# An antibody Fv against an actinomycete RNA polymerase sigma factor

Target, the sigma factor or one domain of it: MPKGGHHDASTRDAPVTGAAVDPRAAPDLNDAEVIRRSLTEPECFSALFERYGRQIHHYAARRLGTQAAEDIVAETFFVAFRRRASYDLAQPVARPWLYGVATNLIARHRRTEERMYRALQRTGLDPLPEPLAEAVVRRVDAQVEDRRLAGTLAALHRRDRDVLLLVAWAELTYEEVAAALDIPVGTVRSRLNRARRKIRTALGDTDPTEEER

Starting Fv: VH: DVQLQESGPSLVKPSQTLSLTCSVTGDSVTGDRWSWIRKFPGNRLEYMGYVEGPNNTYYNPSLKSRISITRDTSKNQYYLDLNSVTTEDTATYYCANLRNHYWGQGTLVTVSA VL: DIVLTQSPATLSVTPGNSVSLSCRASQSNNMSVHWYQQKSHESPRLLIKAILFRMSGIPSRFSGSGSGTDFTLSINSVETEDFGMYFCQQNENGIRTFGGGTKLEIK

A model of the two together, with the target as the first chain:
């Protein structure tokens, strides 16, 4: 299958005249059309990777670090490809679905770390001292806040953290998060509110009077 | 590493169409929302609209009859067309990907006879 | 569309003092509120994402808070580099609006 779409370099204001070659190239299909076509032409699915691979990588890297993110991206698109027949074709945008797959895979990768952290807390050992952190840390104010935020995110219940980060980092709407995680929108709102409150408290100087209004 | 750069005329006459190009390097225009924002001389910002994927656009209702935002995936560019401009359309125009926090440098467009 | 009302329009402050900038939304629900700084001749810079999340590289003296329809950007111990325009911006289902802005200037 040939080339990406040749767009209107010369005829920007009169585009559709004479473009009678009917099979649109994959870049010109919406996500549902790409997925539907990929049921018989599997290579068409690569258009979703081109559209969303970088976003998924950034999201995974912010949650698990850069090294793990490559595996998460590969696993996300592999799982999405295998499940493409069950995609709801009434949904023209697959972005929330892909973030949902990625979020579930991220949760599976973090369970071992959470278990290890709890074990370290029970033994009284410091979570890995960062002897290199003392040598690397130069911007105390920013890094202190980052550590507290990271610690607070790790301490949130997984379900609250997933909602918070899908909204805050992936910028999904509440309805998109609901679809991504297969939960009611009301649950999205309650989890988000709970997560935000915990983050504000952990960052210190939370003003109780702001809640009275 | 991702860069957005506006280009187009700096002076447009009333009643003409303002046409701007945003050239994107380091990311693809294919898979996200790509926006235009303008700043008026009084420092007020106005969100103008976006294009996302094939034929998925949003336009600010205040501009809806005059605005068109399109893309060219082969050139990795997207465009603003604003018809029937008046002096009230004098502003600095920015292209942006707000989800990923990329902004162009902005280009001042003056509408004047 | 949701209207964002920022107050005050101008805030004069002596460096070293702390300030709070207000953003009020015409509706609650489904709100993602962001805070931008724009200095003269620069593009807007995102400071706080989704009410609470300070962006990487933004000094810890900036913090965000709020709920419902009332949102606040706080700057503890303002520095001379902080003067400029501050905008709140909301994102509901991909539809974005900006507040009218607050100018932070030296007293």
């Amino acid at each position: 299958m040939p080339k990406g779409g040749h767009h209107d370099a010369s005829t920007r204001d009169a585009p559709v005249t004479g473009a009678a070659v009917d099979p649109r190239a994959a870049p010109d299909l919406n996500d549902a059309e790409v997925i539907r076509r990929s049921l018989t032409e599997p290579e068409c699915f690569s258009a979703l990777f081109e559209r969303y691979g970088r976003q998924i990588h950034h999201y995974a890297a912010r949650r698990l670090g850069t090294q793990a993110a490559e595996d998460i991206v590969a696993e996300t698109f592999f799982v999405a490809f295998r499940r493409r027949a069950s995609y709801d074709l009434a949904q023209p945008v697959a972005r929330p679905w892909l973030y949902g797959v990625a979020t579930n895979l991220i949760a599976r990768h973090r369970r071992t770390e959470e278990r290890m952290y709890r074990a370290l807390q029970r033994t009284g050992l410091d979570p890995l001292p960062e002897p290199l952190a003392e040598a690397v840390v130069r911007r105390v104010d920013a890094q202190v806040e980052d550590r507290r935020l990271a610690g607070t995110l790790a301490a949130l219940h997984r379900r609250d953290r997933d909602v918070l980060l899908l909204v805050a980092w992936a910028e999904l709407t509440y309805e998109e998060v609901a679809a991504a995680l297969d939960i009611p929108v009301g649950t999205v709102r309650s989890r988000l509110n709970r997560a935000r409150r915990k983050i504000r408290t952990a960052l210190g100087d939370t003003d109780p009077t702001e809640e009275e209004r | 590493d991702v860069q957005l750069q506006e280009s187009g005329p700096s002076l447009v006459k009333p009643s003409q169409t303002l046409s701007l190009t945003c050239s994107v390097t380091g990311d693809s225009v294919t898979g996200d929302r790509w926006s235009w924002i303008r700043k008026f001389p009084g420092n007020r910002l106005e969100y103008m609209g976006y294009v996302e994927g094939p034929n998925n656009t949003y336009y600010n209702p205040s501009l809806k009859s005059r605005i068109s935002i399109t893309r060219d995936t082969s050139k990795n560019q997207y465009y603003l067309d604003l018809n029937s401009v008046t002096t009230e359309d004098t502003a600095t125009y920015y292209c942006a990907n707000l989800r990923n926090h990329y902004w162009g440098q902005g280009t001042l467009v003056t509408v004047s006879a | 569309d949701i209207v964002l009302t920022q107050s005050p329009a101008t805030l004069s402050v002596t460096p070293g003092n702390s300030v709070s900038l207000s953003c009020r939304a015409s509706q609650s629900n489904n709100m993602s509120v962001h805070w931008y700084q724009q200095k003269s001749h620069e593009s807007p810079r995102l400071l706080i994402k989704a009410i609470l999340f300070r962006m990487s590289g933004i000094p810890s003296r900036f913090s965000g808070s709020g709920s419902g329809t009332d949102f606040t950007l706080s700057i503890n111990s303002v520095e001379t580099e902080d003067f400029g325009m501050y905008f709140c911006q909301q994102n509901e289902n991909g539809i974005r609006t900006f507040g009218g802005g607050t100018k932070l200037e030296i007293k």

The site is largely helical and rich in charge. The heavy chain starts near target Asp28, Arg51, Arg54 and Arg95, while the light chain reaches Leu149, Glu171, Tyr174 and Arg196. Antibody residues are marked heavy or light and numbered sequentially along each chain; unmarked residues are the target's.

Every complex here is a computed model, and every outcome a prediction rather than a measurement. The starting Fv is the first lead.

## CDR-H3, CDR-H1 and CDR-L3

Problem: Is heavy R99Y predicted to bind more strongly, more weakly or about the same?

Solution: About the same, so the current lead stays. Heavy Arg99, in CDR-H3, rests against Glu171 but lies near the like-charged Arg95. Tyrosine hydrogen-bonds to Arg95 and leans on Gln55. The pose shifts, and light-chain losses may offset those gains.

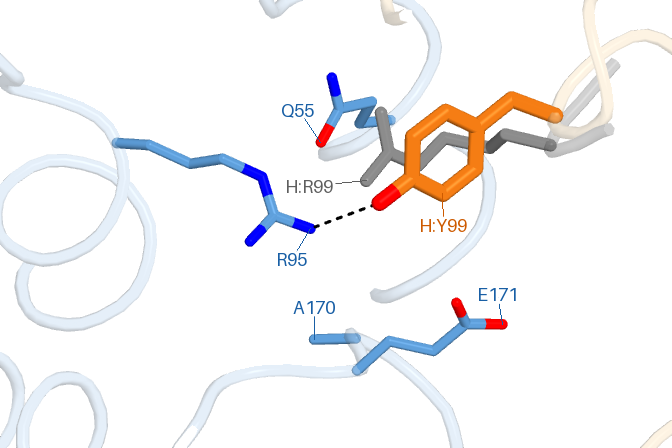
Heavy R99Y near Gln55, Arg95 and Glu171, with the old side chain overlaid in gray, the new in orange and target residues in blue. Dashes in these pictures mark polar contacts in a single prediction; the text counts only contacts that most of the models share.

Problem: Is light R96M a poorer binder than the current lead in the model?

Solution: No, an equivalent one, and it is not kept. Light Arg96, in CDR-L3, forms a salt bridge with Glu171, whereas methionine finds no steady partner. Light Asn91 also releases Glu171, so these links seem dispensable here.

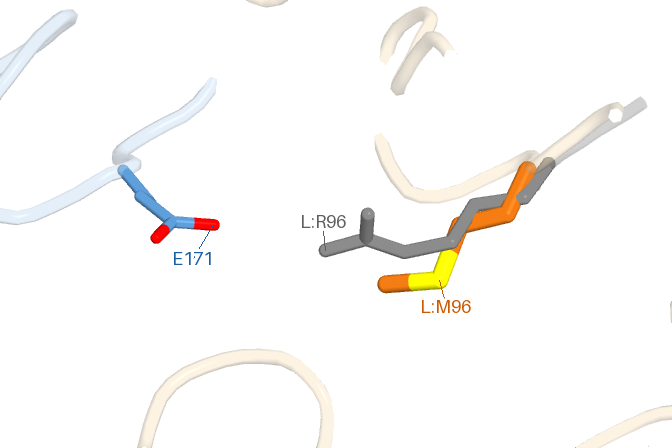
Light R96M beside Glu171.

Problem: If we swap in heavy T30V/D32G, does the predicted hold differ?

Solution: Yes, it holds on better and becomes the current lead. In CDR-H1, heavy Val30 lies against Arg51 as threonine did, while heavy Gly32 gives up aspartate's hydrogen bond to Gln55. The contacts do not explain the gain.

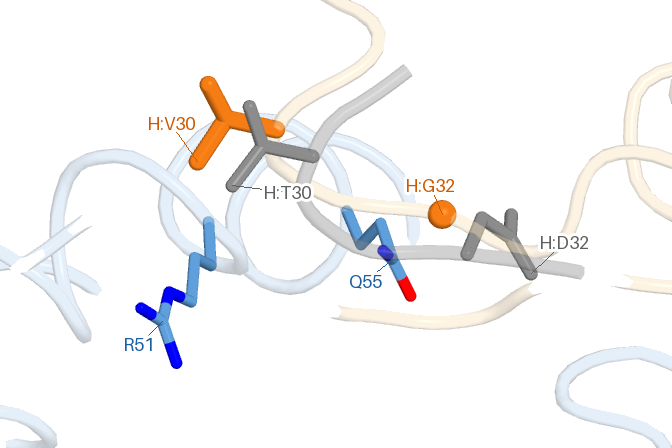
Heavy T30V/D32G with Arg51 and Gln55.

Problem: Does light G94N/R96K compromise predicted binding?

Solution: Yes, severely, and it is dropped. Light Gly94 grazes Thr173, but asparagine makes no lasting contact. Light Lys96 fails to keep the Glu171 salt bridge, and light Asn91 and Asn93 also let go. Since methionine lost that bridge harmlessly, suspicion falls on the glycine change, though it is not isolated.

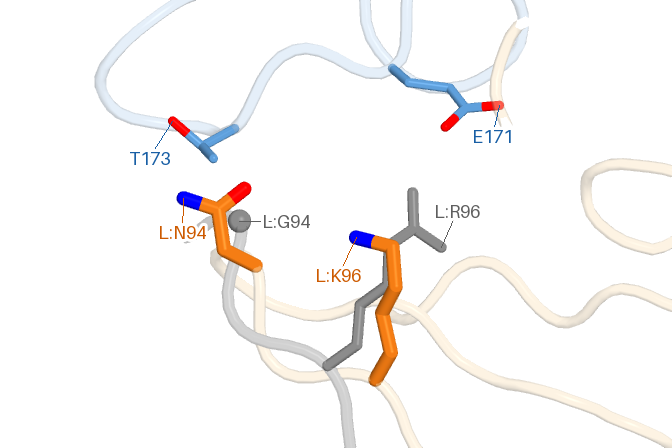
Light G94N/R96K with Glu171 and Thr173.

Problem: Would light G94L be predicted stronger, weaker or unchanged?

Solution: Far weaker, and it is discarded. Where glycine sat lightly beside Thr173, leucine leaves the model without a trustworthy pose. A branched, greasy side chain may suit this spot in CDR-L3 poorly, but no contacts can confirm that.

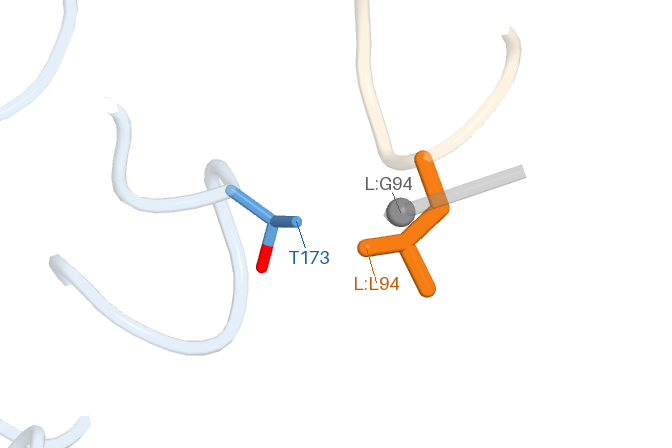
Light G94L near Thr173.

## The heavy loops and the light-chain flank

Problem: Is heavy P54G with light M31F/N91S/N93S predicted to be a poorer binder?

Solution: Yes, poorer, so the current lead stands. In CDR-H2, heavy Gly54 loosens proline's packing against Asp28, Leu29 and Asn30. In CDR-L1, light Phe31 keeps methionine's contact with Leu192 and Arg196, but its backbone hydrogen bond moves from Arg196 to Tyr174. The shorter serines lose the Glu171 hydrogen bond and most contact with Thr173. No single change can be blamed.

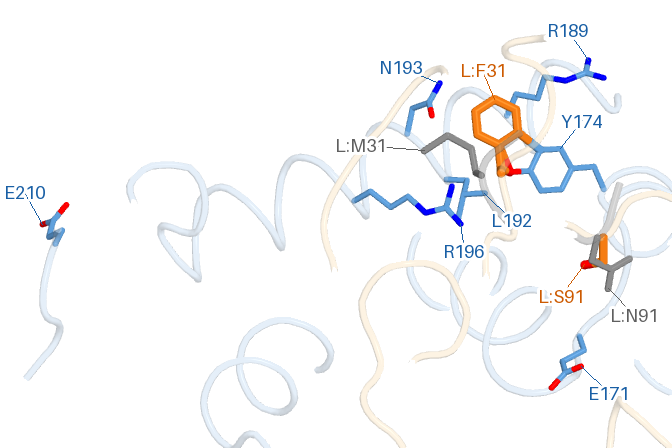
Light M31F/N91S with Glu171, Tyr174, Leu192 and Arg196.

Problem: With heavy G26L and light R54Y, does the modelled hold differ?

Solution: Not really, and neither is kept. Heavy Gly26 skims Arg54, while leucine makes no steady contact. Light Arg54, in CDR-L2, only brushes Glu145 and Asp146; tyrosine settles against Arg139 in a different pose. Both positions look peripheral.

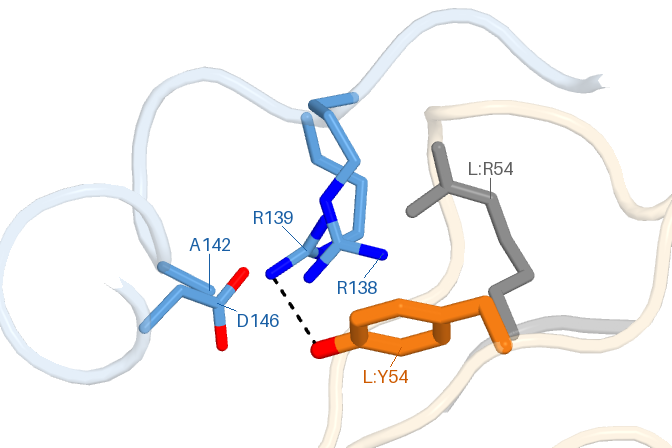
Light R54Y with Arg138, Arg139 and Asp146.

Problem: Does heavy G32D/P54G/R99D compromise binding in the model?

Solution: No, it is an improvement and becomes the current lead. Heavy Asp32 returns, now salt-bridged to Arg54, and heavy Gly54 again only skims the Asp28 loop. Heavy Asp99 trades a like-charge neighbor, Arg95, for another, Glu171, while heavy Glu52 gains a salt bridge to Arg95. Acids plausibly suit this arginine-rich patch, though the changes share the credit.

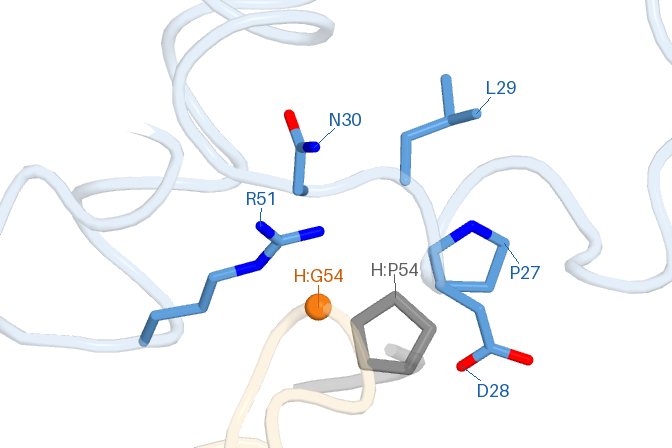
Heavy P54G with Asp28, Leu29, Asn30 and Arg51.

Problem: Is heavy G31D/D32K with light M55F expected to be stronger, weaker or unchanged?

Solution: Far weaker, so it is dropped. Heavy Asp31 presses on Glu50 and Arg51, which glycine only brushed. Heavy Lys32 turns the Arg54 salt bridge into a meeting of positive charges, a likely contributor. Light Phe55 loses methionine's faint touch on Trp169.

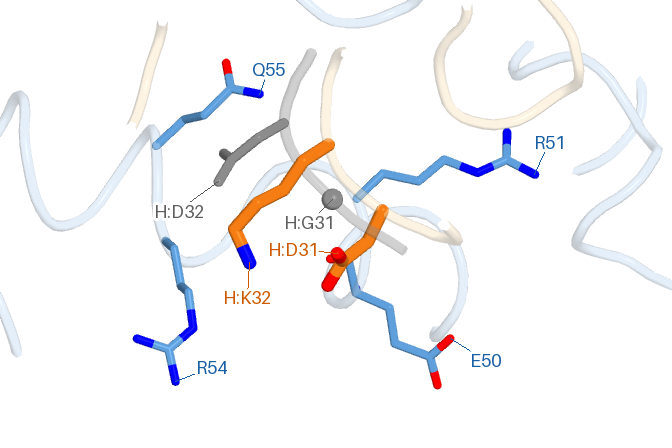
Heavy G31D/D32K with Glu50, Arg51, Arg54 and Gln55.

## The light chain along Tyr174, Arg196 and Arg200

Problem: Is light N30D a poorer binder by prediction?

Solution: No, a better one, and it becomes the current lead. Light Asn30, in CDR-L1, hydrogen-bonds to Tyr174 and rests on Leu192. Aspartate instead forms a salt bridge with Arg200 and a backbone hydrogen bond with Arg196, probably because its charge complements this basic helix. In the shifted pose, light Met31 reaches Leu149 and Ile199, and heavy Arg33 pairs with Glu171.

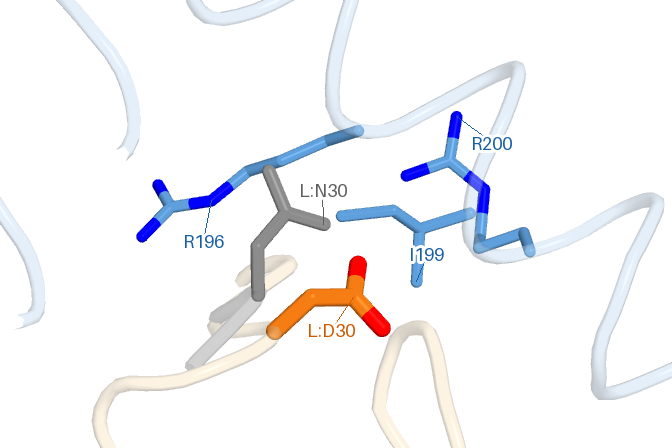
Light N30D with Arg196, Ile199 and Arg200.

Problem: If we swap in light D30N/G94R, does the predicted hold differ?

Solution: Yes, it loses hold and is set aside. Light Asn30 forfeits the Arg200 salt bridge, and light Met31 leaves Leu149 and Ile199. Light Arg94 reaches past Thr173 to pair with Glu176, apparently without making up for the lost aspartate.

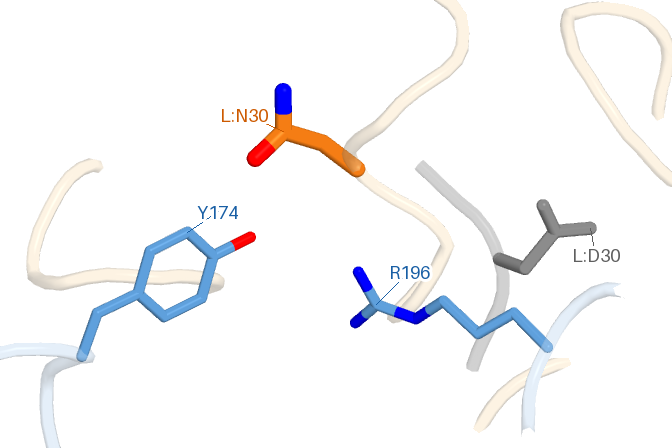
Light D30N with Tyr174 and Arg196.

Problem: Does light D30P/S32R compromise modelled binding?

Solution: Yes, badly, so the current lead stays. Light Pro30, uncharged and lacking a backbone NH, loses the bonds to Arg196 and Arg200. Light Arg32 trades serine's hydrogen bond with Arg196 for bonds to the backbone of Val167 and Leu172. The missing acid and added bulk may both matter.

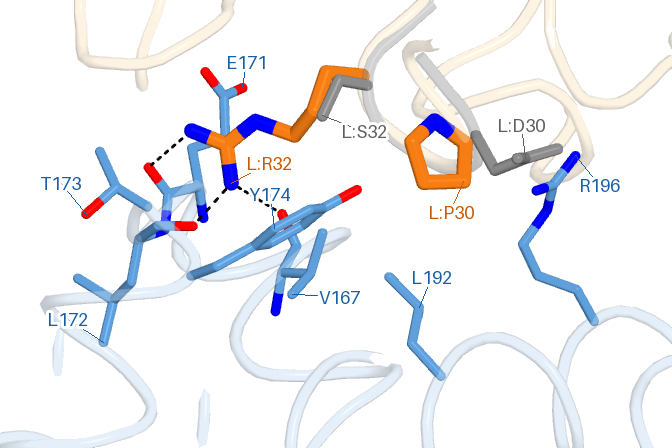
Light D30P/S32R with Val167, Glu171, Leu172 and Arg196.

Problem: Is light N93T predicted to be stronger, weaker or unchanged?

Solution: Weaker, and it is not kept. Light Asn93 lies against Thr173 and Tyr174 and hydrogen-bonds to the latter's backbone. Threonine holds neither, perhaps because it lacks the amide's reach. Heavy Arg33 also loses its salt bridge to Glu171.

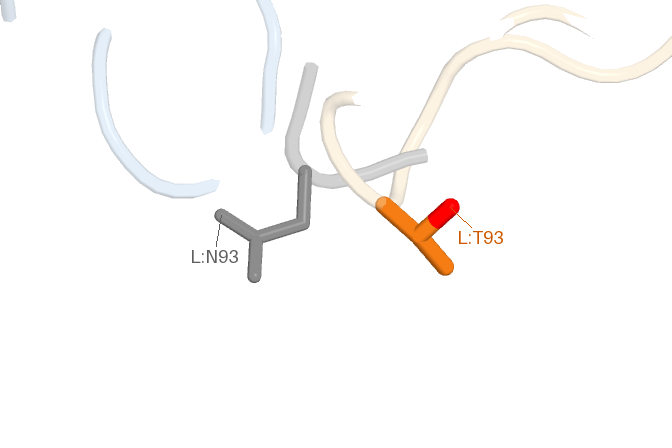
Light N93T, with no target residue near enough to draw.

## CDR-H2 and the light-chain loops

Problem: Is heavy G53A with light L52I/N93T/G94K expected to bind more poorly?

Solution: No, equivalently, and the current lead remains. Heavy Ala53 firms up glycine's faint contact with Arg51. Light Ile52 meets Ile199 instead of leucine's Asp146 and Leu149. Light Thr93 again loses Tyr174, and light Lys94 just grazes Thr173 and Glu176. Something evidently offsets the threonine, and glycine is not indispensable at light position 94.

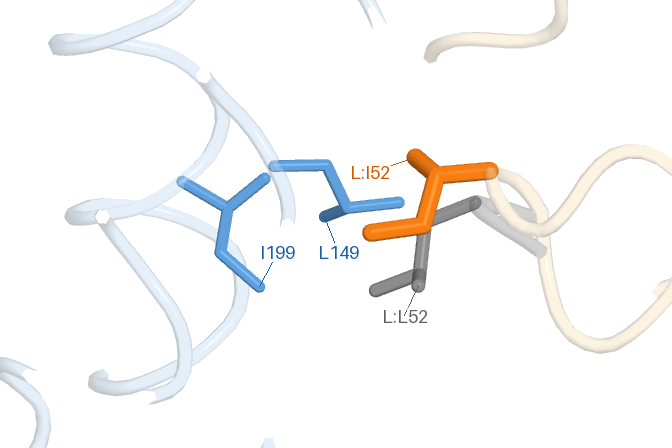
Light L52I with Leu149 and Ile199.

Problem: With light S32A, does the computed hold differ?

Solution: Not really, so the current lead is unchanged. Alanine removes the hydroxyl of light Ser32 and its hydrogen bond to Arg196. That bond seems to contribute little.

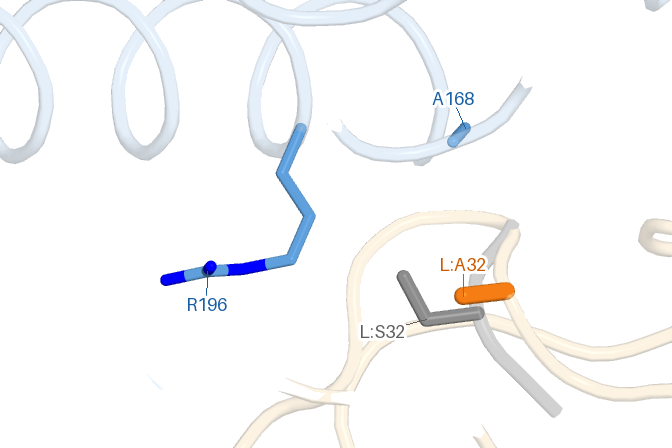
Light S32A with Ala168 and Arg196.

Problem: Does light S28R/N91D/N93S compromise predicted binding?

Solution: Yes, heavily, and it is dropped. Light Arg28 loses serine's hydrogen bond to Arg200, and light Asp91 loses asparagine's to Glu171; each puts a like charge where a neutral partner was. Light Ser93 bonds to Glu175 instead of Tyr174, and light Glu92 loses its salt bridge to Arg196. Repulsion is a plausible but unproven cause.

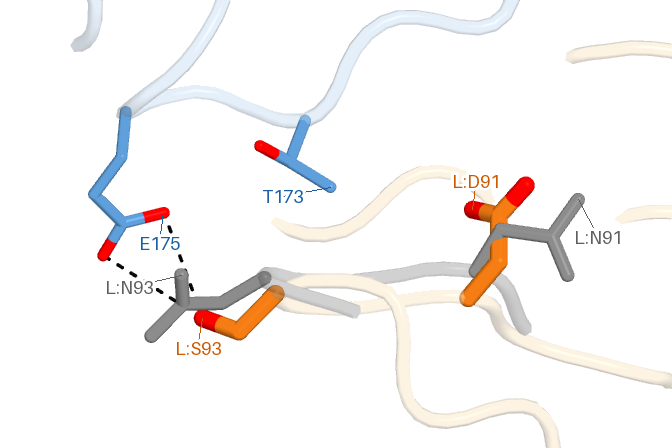
Light N91D/N93S with Thr173 and Glu175.

Problem: Is heavy G53A/N56V/N100F with light S32A predicted stronger, weaker or unchanged?

Solution: Stronger, and it becomes the current lead. Heavy Ala53 again nestles against Arg51, and heavy Val56 replaces asparagine on Val93, a natural hydrophobic match. Heavy Phe100 gives up asparagine's contact with Arg54, and light Ala32 the bond to Arg196. Since S32A alone made no difference, the gain probably involves the heavy-chain changes.

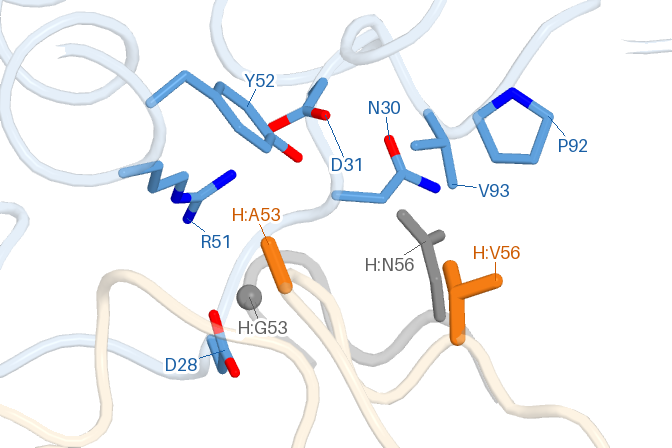
Heavy G53A/N56V with Arg51, Pro92 and Val93.

## What this target wants

That candidate is the best overall, predicted to bind far better than the start, with a confidently modelled interface. It carries heavy T30V/G53A/P54G/N56V/R99D/N100F and light N30D/S32A.

Final Fv: VH: DVQLQESGPSLVKPSQTLSLTCSVTGDSVVGDRWSWIRKFPGNRLEYMGYVEAGNVTYYNPSLKSRISITRDTSKNQYYLDLNSVTTEDTATYYCANLDFHYWGQGTLVTVSA VL: DIVLTQSPATLSVTPGNSVSLSCRASQSNDMAVHWYQQKSHESPRLLIKAILFRMSGIPSRFSGSGSGTDFTLSINSVETEDFGMYFCQQNENGIRTFGGGTKLEIK

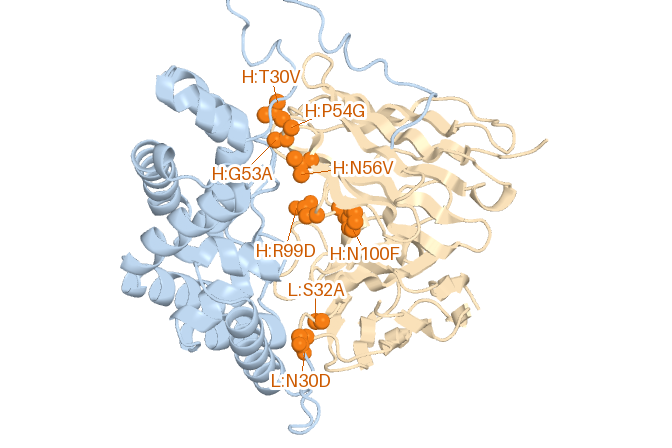
The final complex, with the target pale blue, the binder pale orange and changed side chains as orange spheres.

The predictions favor acids facing the target's arginines. Light Asp30 at Arg196 and Arg200 has the clearest support, while heavy Asp27 and Glu52 pair with Arg54 and Arg95. They also favor the amide of light Asn93 at the Tyr174 backbone. Light Lys49 and Arg96 meet Glu171, although the latter's salt bridge appears expendable.

Nonpolar side chains complete the modelled interface: heavy Val30 and Ala53 on Arg51, heavy Val56 on Val93, light Met31 on Leu164 and Ala168, and light Phe53 on Leu149. Their individual worth is untested.

The models argue against leucine at light 94 and against giving up light Asp30 or Asn93. On evidence from combined changes only, they also discourage positive charge at heavy 32, light 28 or light 32, and an acid at light 91, beside Glu171.